The target is a ribonuclease domain-containing protein from Gammaproteobacteria.

Target sequence: MKKFLLILLVLAGIYHFQGSNLSDSFNGGSQQAVTQQSDSLPQHLSAQERELQKTLLRIRDNGPFPYDRDGITFHNRERLLPIKPSGYYREYTVDTPGLPHRGPRRVVTGGNPPDVYYYTEDHYSSFRIISGAQ

Starting minibinder: QPEPLSLAEYYKKMKTEGVEPAEEYLFEYPAPGEDLEDAFIFLFARHSKEDQPKLDELYEKLKQ

Computed backbone of the complex, before any changes:
């Protein structure tokens, strides 16, 4: 049973590296078969940050998207973002759990492929620049 | 007969006059070319946290 303590240290190391590639050096192909009880996102993120990261991953992976309106053109009619040709901006839903509708949170991307990301929590009334998914 | 109301006008009337949505107002929502969900999210985002649950309840009623 003493070998189980060594296994726990290796699993703790893999757990610690969920955001890194050190697990690739273990010859541990079976770790992929064991690891997926939760989503791939860090557990310490707030629910809001988790939903934002889910949307960013969908954008990086080019779908699938949960809503028909995800990926449609954002027209920037209030000119709060830099002025760009039609079709430069696209919008994507960020879920707010517990609402009976898609809620007011969106990521707006610029460029194709995206080279800039904006985040709104107030249905396009204000934006901040964010990073895309790694 | 009451004039057709936008969702924003209906919510304002509800708050100031204490009017619940009537069935005759339901076929005026959304306005032509307006999605009901998008109209509610617009109002939701521009109202106080105290009023937001009331808008969500109205959305659920009108969605049915």
């Amino acid at each position: 049973m003493k070998k189980f303590l060594l296994i726990l240290l290796v699993l703790a190391g893999i757990y610690h590296f969920q955001g890194s590639n050190l697990s690739d050096s273990f010859n541990g192909g079976s770790q992929q078969a064991v690891t997926q009880q939760s989503d791939s996102l860090p557990q310490h993120l707030s629910a809001q940050e988790r939903e934002l990261q889910k949307t960013l991953l969908r954008i990086r992976d080019n779908g699938p998207f949960p809503y028909d309106r995800d990926g449609i053109t954002f027209h920037n009619r209030e000119r709060l973002l830099p002025i760009k040709p039609s079709g430069y901006y696209r919008e994507y839903t960020v879920d707010t759990p517990g609402l009976p509708h898609r809620g007011p949170r969106r990521v707006v991307t610029g460029g194709n492929p995206p080279d800039v990301y904006y985040y709104t929590e107030d249905h396009y009334s204000s934006f901040r620049i964010i990073s895309g998914a790694q | 007969q009451p004039e057709p109301l936008s969702l924003a006008e209906y919510y304002k009337k509800m708050k100031t006059e204490g009017v619940e949505p009537a069935e005759e107002y339901l076929f005026e929502y959304p306005a032509p070319g307006e999605d009901l969900e998008d109209a509610f999210i617009f109002l939701f985002a521009r109202h106080s946290k105290e009023d937001q649950p009331k808008l969500d309840e109205l959305y659920e009623k009108l969605k049915q």

Every structure and outcome here is computed, and none has been measured in a laboratory.

What does F44N do to the binder, whose F44 in helix 3 rests against the target's L99, H101 and P104?

Prediction: The edit is predicted to diminish binding, and the candidate has no reliable placement on the target. A small polar amide probably cannot cover this loop as an aromatic ring does.

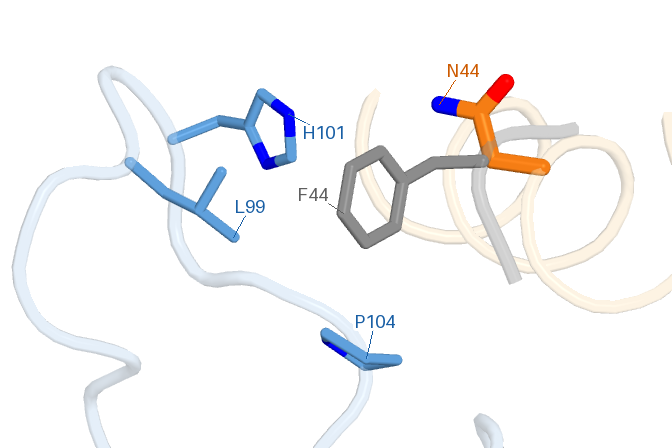
F44N beside target L99, H101 and P104, with the old side chain gray, the new one orange and target residues blue. In every panel, a dashed line is a polar contact in that particular model; the text goes by what most predictions agree on, which may be fewer bonds.

How does F44L fare, putting an aliphatic side chain where the ring meets the same three target residues?

Prediction: The predicted effect is negative, again without a dependable bound structure. Leucine is hydrophobic too, so the ring's size or flatness seems to matter.

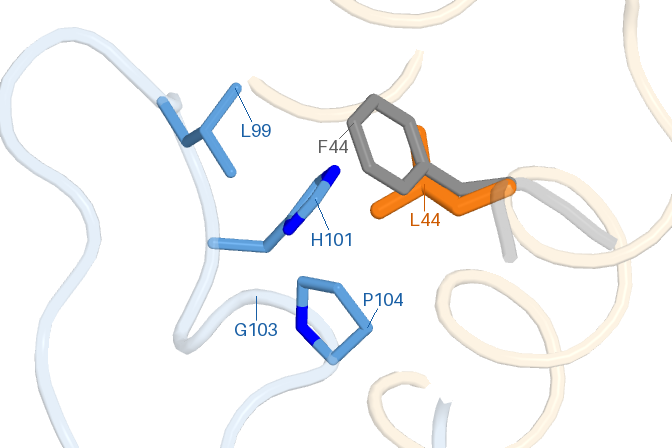
F44L overlaid on the earlier pose, with target L99, H101, G103 and P104.

Binder I41 touches target H101, R102, G103, P104 and H123, while binder D56 touches target P100 and hydrogen-bonds to H101. What follows from I41S+D56R?

Prediction: The pair is predicted to diminish binding, and its contacts are uncertain. Serine offers less nonpolar surface and arginine reverses a charge, so either could be responsible.

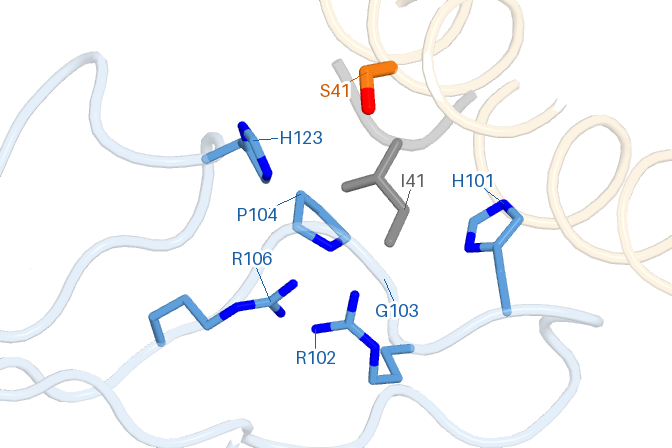
I41S overlaid on the earlier pose, with target H101 to P104, R106 and H123.

In binder helix 4, E60 lies against the target's P100. What is the effect of E60M?

Prediction: E60M is predicted to boost binding, and this candidate becomes the incumbent. The binder shifts, with M60 still against P100. A nonpolar side chain probably suits the proline ring better than a charged one.

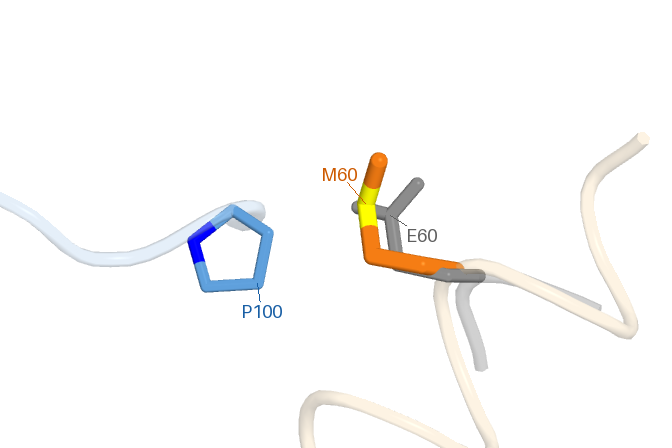
E60M beside target P100.

What about Y25Q+D38E, given that binder Y25 has no lasting target contact and binder D38 forms salt bridges with target R69 and R102?

Prediction: The predicted effect is negative. The binder sits differently, with E38 against both arginines, keeping those bridges and adding one to target R106 plus a hydrogen bond to H123. These added contacts do not explain the loss.

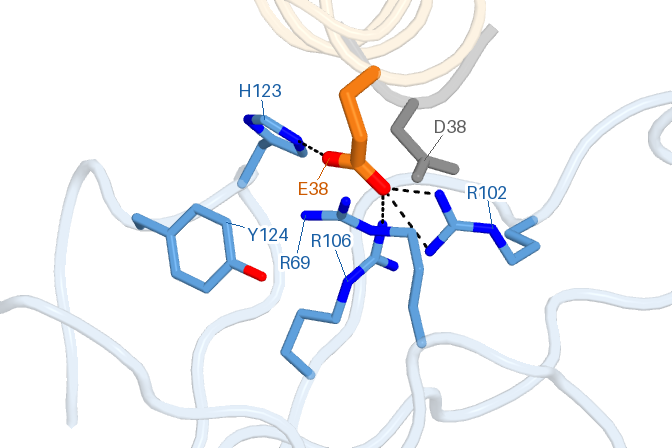
D38E in the new pose, with target R69, R102, R106, H123 and Y124.

Binder I41 lies against the target's H101 to P104 loop and H123, and binder M60 against P100. How does I41L+M60I compare with the incumbent?

Prediction: It is predicted to diminish binding sharply, leaving no trustworthy placement. Both positions stay hydrophobic, which suggests that side-chain shape matters at one or both.

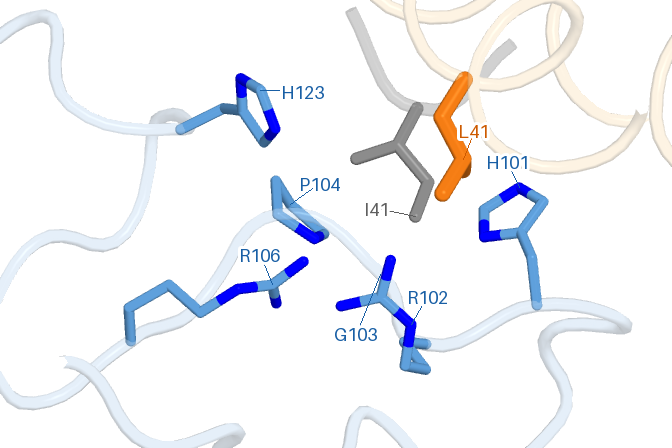
I41L overlaid on the earlier pose, with target H101 to P104, R106 and H123.

What happens when F44M puts a flexible chain in place of the binder ring that touches target L99, H101 and P104?

Prediction: The predicted effect is strongly negative, and the new contacts cannot be assigned. Like leucine, methionine probably lacks the broad, rigid face that suits this patch.

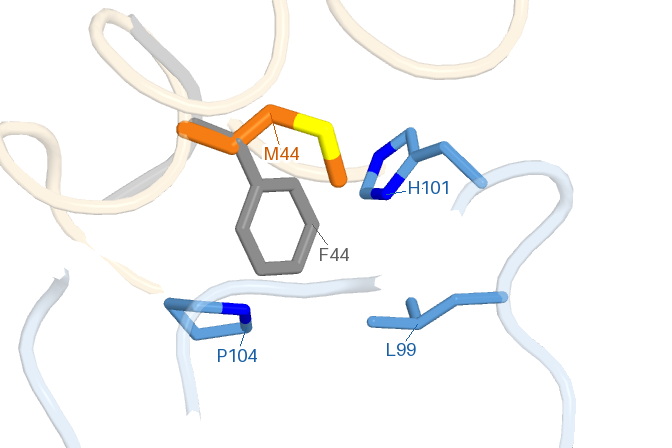
F44M overlaid on the earlier pose, with target L99, H101 and P104.

R46, in binder helix 3, hydrogen-bonds to the target's S125. What does R46H do?

Prediction: Histidine here is predicted to diminish binding, with no clear bound arrangement. Shorter and mostly uncharged, it may be unable to reach S125 as arginine does.

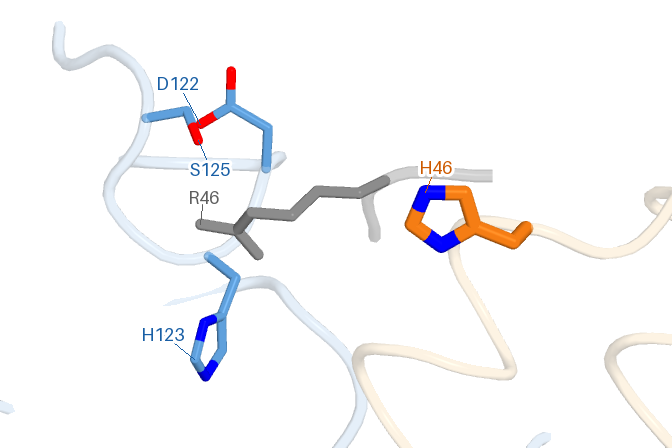
R46H overlaid on the earlier pose, with target D122, H123 and S125.

How does I41N+M60E fare, changing the binder's contact with target H101 to P104 and H123 while returning glutamate to the position facing P100?

Prediction: A large negative effect is predicted, and the binder's placement is unresolved. M60E undoes an earlier gain, and polar asparagine probably adds to the cost by disrupting hydrophobic packing.

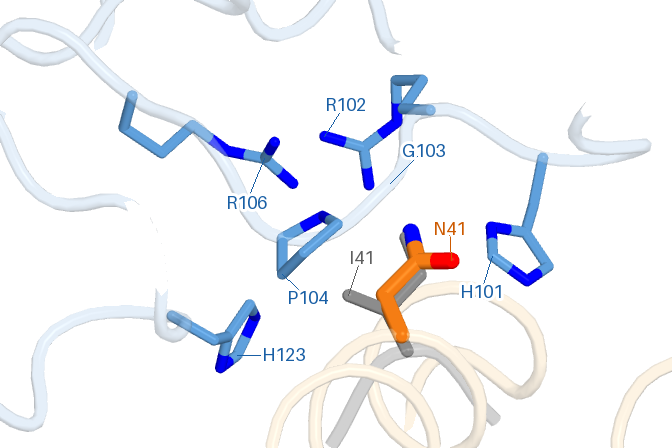
I41N overlaid on the earlier pose, with target H101 to P104, R106 and H123.

D35, in a binder loop, forms a salt bridge with target R69, and binder F44 covers target L99, H101 and P104. What comes of D35L+F44L?

Prediction: Together they are predicted to diminish binding greatly, and no reliable complex emerges. F44L was already unfavorable in the starting design, and removing the charge that pairs with R69 may compound that.

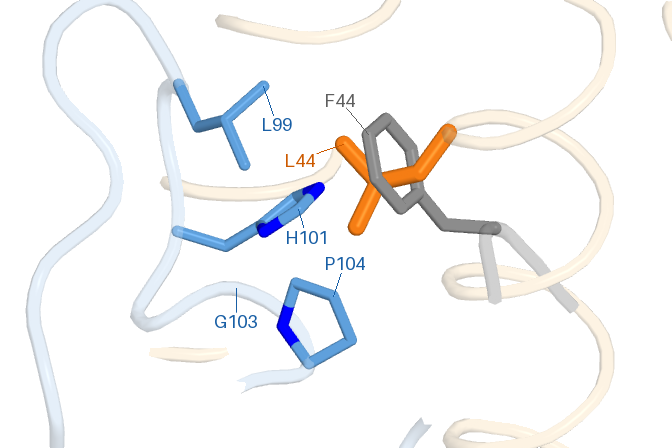
F44L overlaid on the earlier pose, with target L99, H101, G103 and P104.

What if R46L replaces the binder arginine that hydrogen-bonds to target S125?

Prediction: The predicted effect is negative, with the bound geometry in doubt. Leucine's side chain cannot hydrogen-bond, and the histidine result likewise suggests a need for arginine's reach or charge.

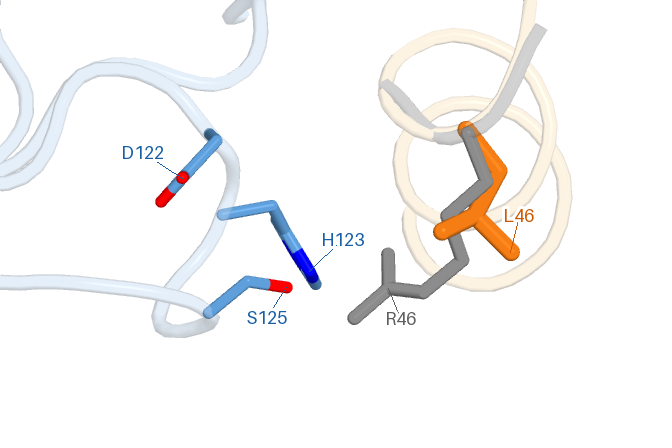
R46L overlaid on the earlier pose, with target D122, H123 and S125.

Binder L26, in helix 2, makes no consistent target contact, while binder D56 meets target P100 and hydrogen-bonds to H101. Where does L26F+D56E rank?

Prediction: This candidate is predicted to diminish binding severely and cannot be placed with confidence. The longer acid may misalign the hydrogen bond, or the bulkier ring may disturb the binder's fold; neither edit is tested alone.

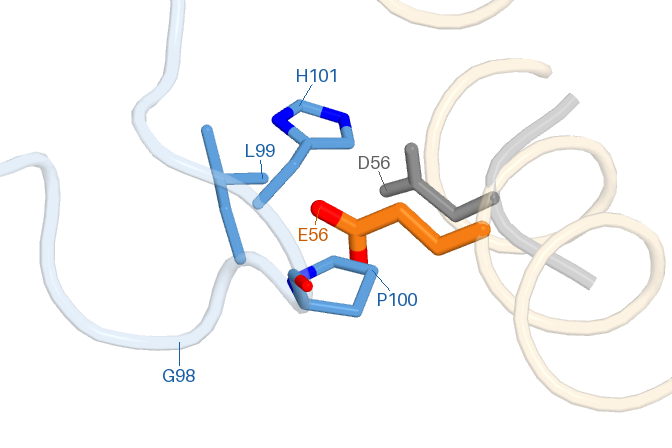
D56E overlaid on the earlier pose, with target G98, L99, P100 and H101.

What does Y25Q do by itself, at a position in binder helix 2 with no regular target partner?

Prediction: Its predicted effect is negative, without a dependable placement. Target contacts offer no explanation, but the result suggests that Y25Q may have contributed to the loss with Y25Q+D38E.

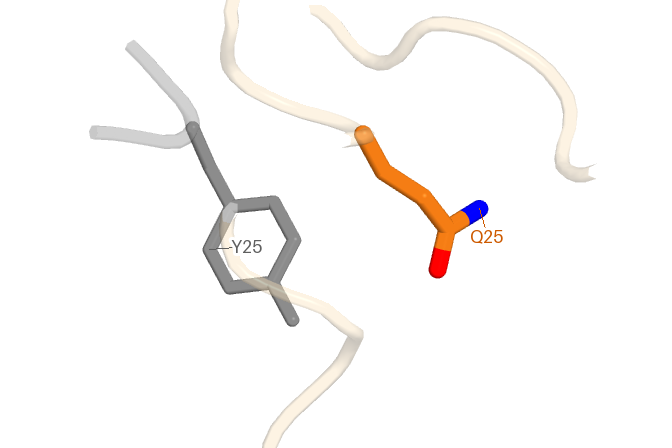
Y25Q overlaid on the earlier pose, with no target residue near enough to draw.

Binder E23, in helix 2, has no lasting target contact, and binder D38 bridges to target R69 and R102. What is expected of E23L+D38E?

Prediction: The pair is predicted to boost binding and joins E60M in the incumbent. L23 gains no steady partner. E38 lies against target R69, bridges to R102 and R106, and hydrogen-bonds to H123, though it nears the like-charged E91. As the binder shifts, its D35 bridges to target R102, its F40 meets H101 and its F42 meets H123. Glutamate's reach may help, with Y25Q perhaps masking that earlier, but neither new edit is isolated.

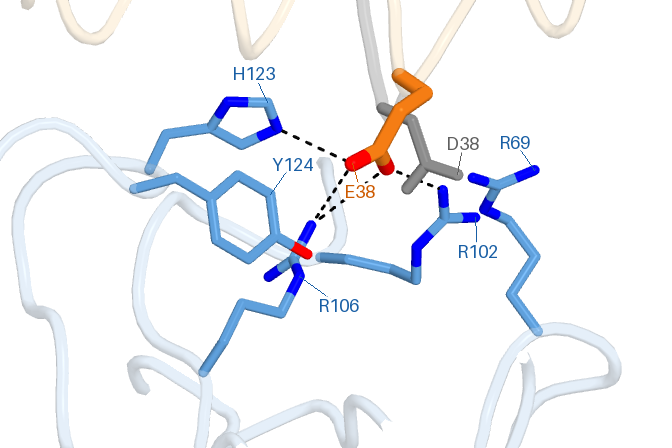
D38E in the new pose, with target R69, R102, R106, H123 and Y124.

Binder F44 now touches target H101 and P104, and binder M60 touches P100. How does F44N+M60E compare?

Prediction: The predicted effect is negative. N44 loses steady contact, while E60 stays against P100. In the shifted binder, R46 gains a hydrogen bond to target H123, but D35 loses its bridge to target R102 and E34 approaches the target's like-charged D68. Both edits remove nonpolar surface, the likely cost.

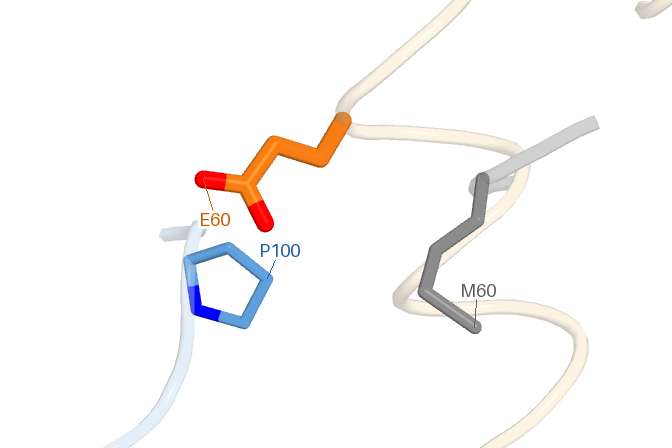
M60E in the new pose, with target P100.

Binder E38 engages target R69, R102, R106 and H123, whereas K49, in a binder loop, has no consistent target partner. What does E38N+K49T do?

Prediction: It is predicted to diminish binding. N38 makes only a hydrogen bond to target R102, T49 finds no steady partner, and the binder moves, breaking its D35 bridge to R102. A shorter, neutral side chain probably serves this cluster of arginines poorly, though K49T may contribute.

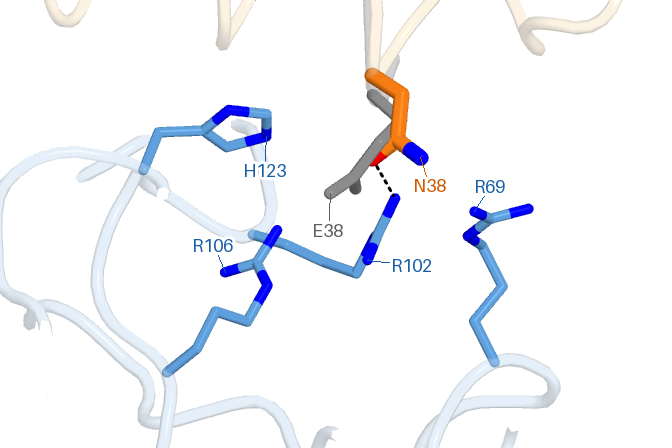
E38N in the new pose, with target R69, R102, R106 and H123.

Binder E37 lies against target H101 and R102, with a salt bridge to R102 and a hydrogen bond to its backbone. Binder T16, in helix 1, has no lasting target contact. What results from T16A+E37D?

Prediction: A negative effect is predicted. Neither new residue holds a target contact, and the shifted binder loses its D35 bridge to R102. Aspartate keeps the charge but seems too short, although a role for T16A cannot be excluded.

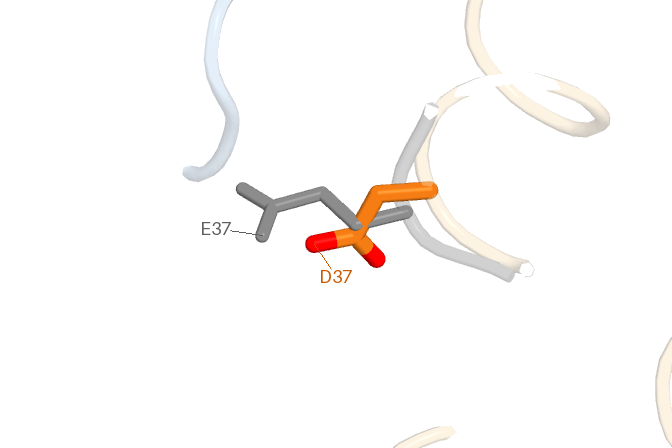
E37D in the new pose, with no target residue near enough to draw.

Binder F42, in helix 3, rests on the target's H123, while binder Y25 has no regular target partner. How does Y25Q+F42H fare?

Prediction: The pair is predicted to boost binding greatly, making this candidate the incumbent. Q25 has no steady target contact, and H42 only grazes target E78 and H123. The binder shifts, bringing its A45 back against target D122. Since Y25Q alone was unfavorable in an earlier incumbent, F42H or the combination may let helix 3 settle better, but the contacts do not explain so large a gain.

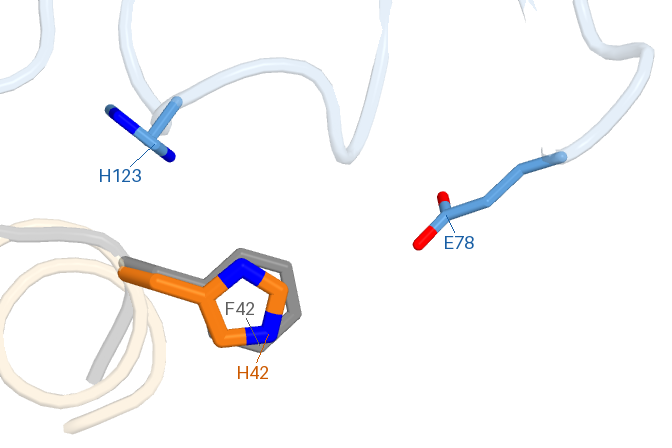
F42H in the new pose, with target E78 and H123.

The best design overall carries E23L+Y25Q+D38E+F42H+E60M. Its interface is modelled with confidence, and it is predicted to bind far better than the start.

Final sequence: QPEPLSLAEYYKKMKTEGVEPALEQLFEYPAPGEDLEEAFIHLFARHSKEDQPKLDELYMKLKQ

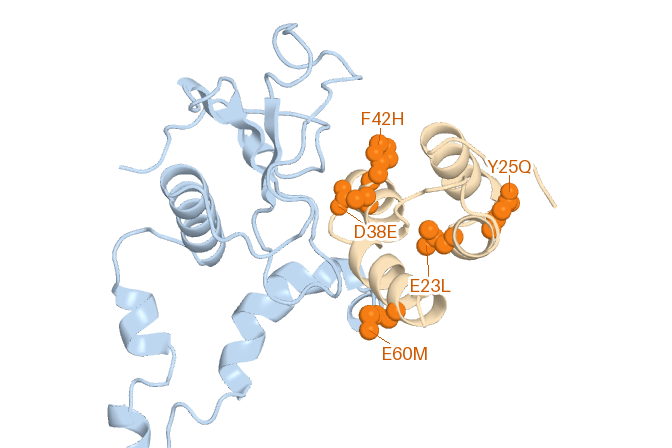
The whole final complex, with the target pale blue, the binder pale orange and side chains that differ from the start as orange spheres.

The predictions favor a binder whose helices 3 and 4 cover the target's L99 to P104 loop with well-fitted nonpolar side chains. That means phenylalanine at binder position 44, methionine over glutamate at 60, and probably isoleucine at 41, which was only changed alongside other edits. Binder F40 and Y59 add packing on this loop, and binder D56 hydrogen-bonds to its H101.

They also favor acids facing the target's R69, R102 and R106. In the best design, binder D35 pairs with R69, binder E37 reaches the backbone of R102, and binder E38 bridges to all three. Arginine is preferred at binder position 46, where it bridges to target E78 and hydrogen-bonds to S125 and the backbone of H123. Binder H42 is favored in combination with Q25.

The edits to avoid are those that remove the ring at 44 or the arginine at 46 and, on the weaker evidence of paired edits, those that replace I41 or D56, or shorten or neutralize the acids facing the target's arginines. Keeping a side chain's charge or hydrophobicity is often not enough to preserve predicted binding, because length and shape appear to matter too.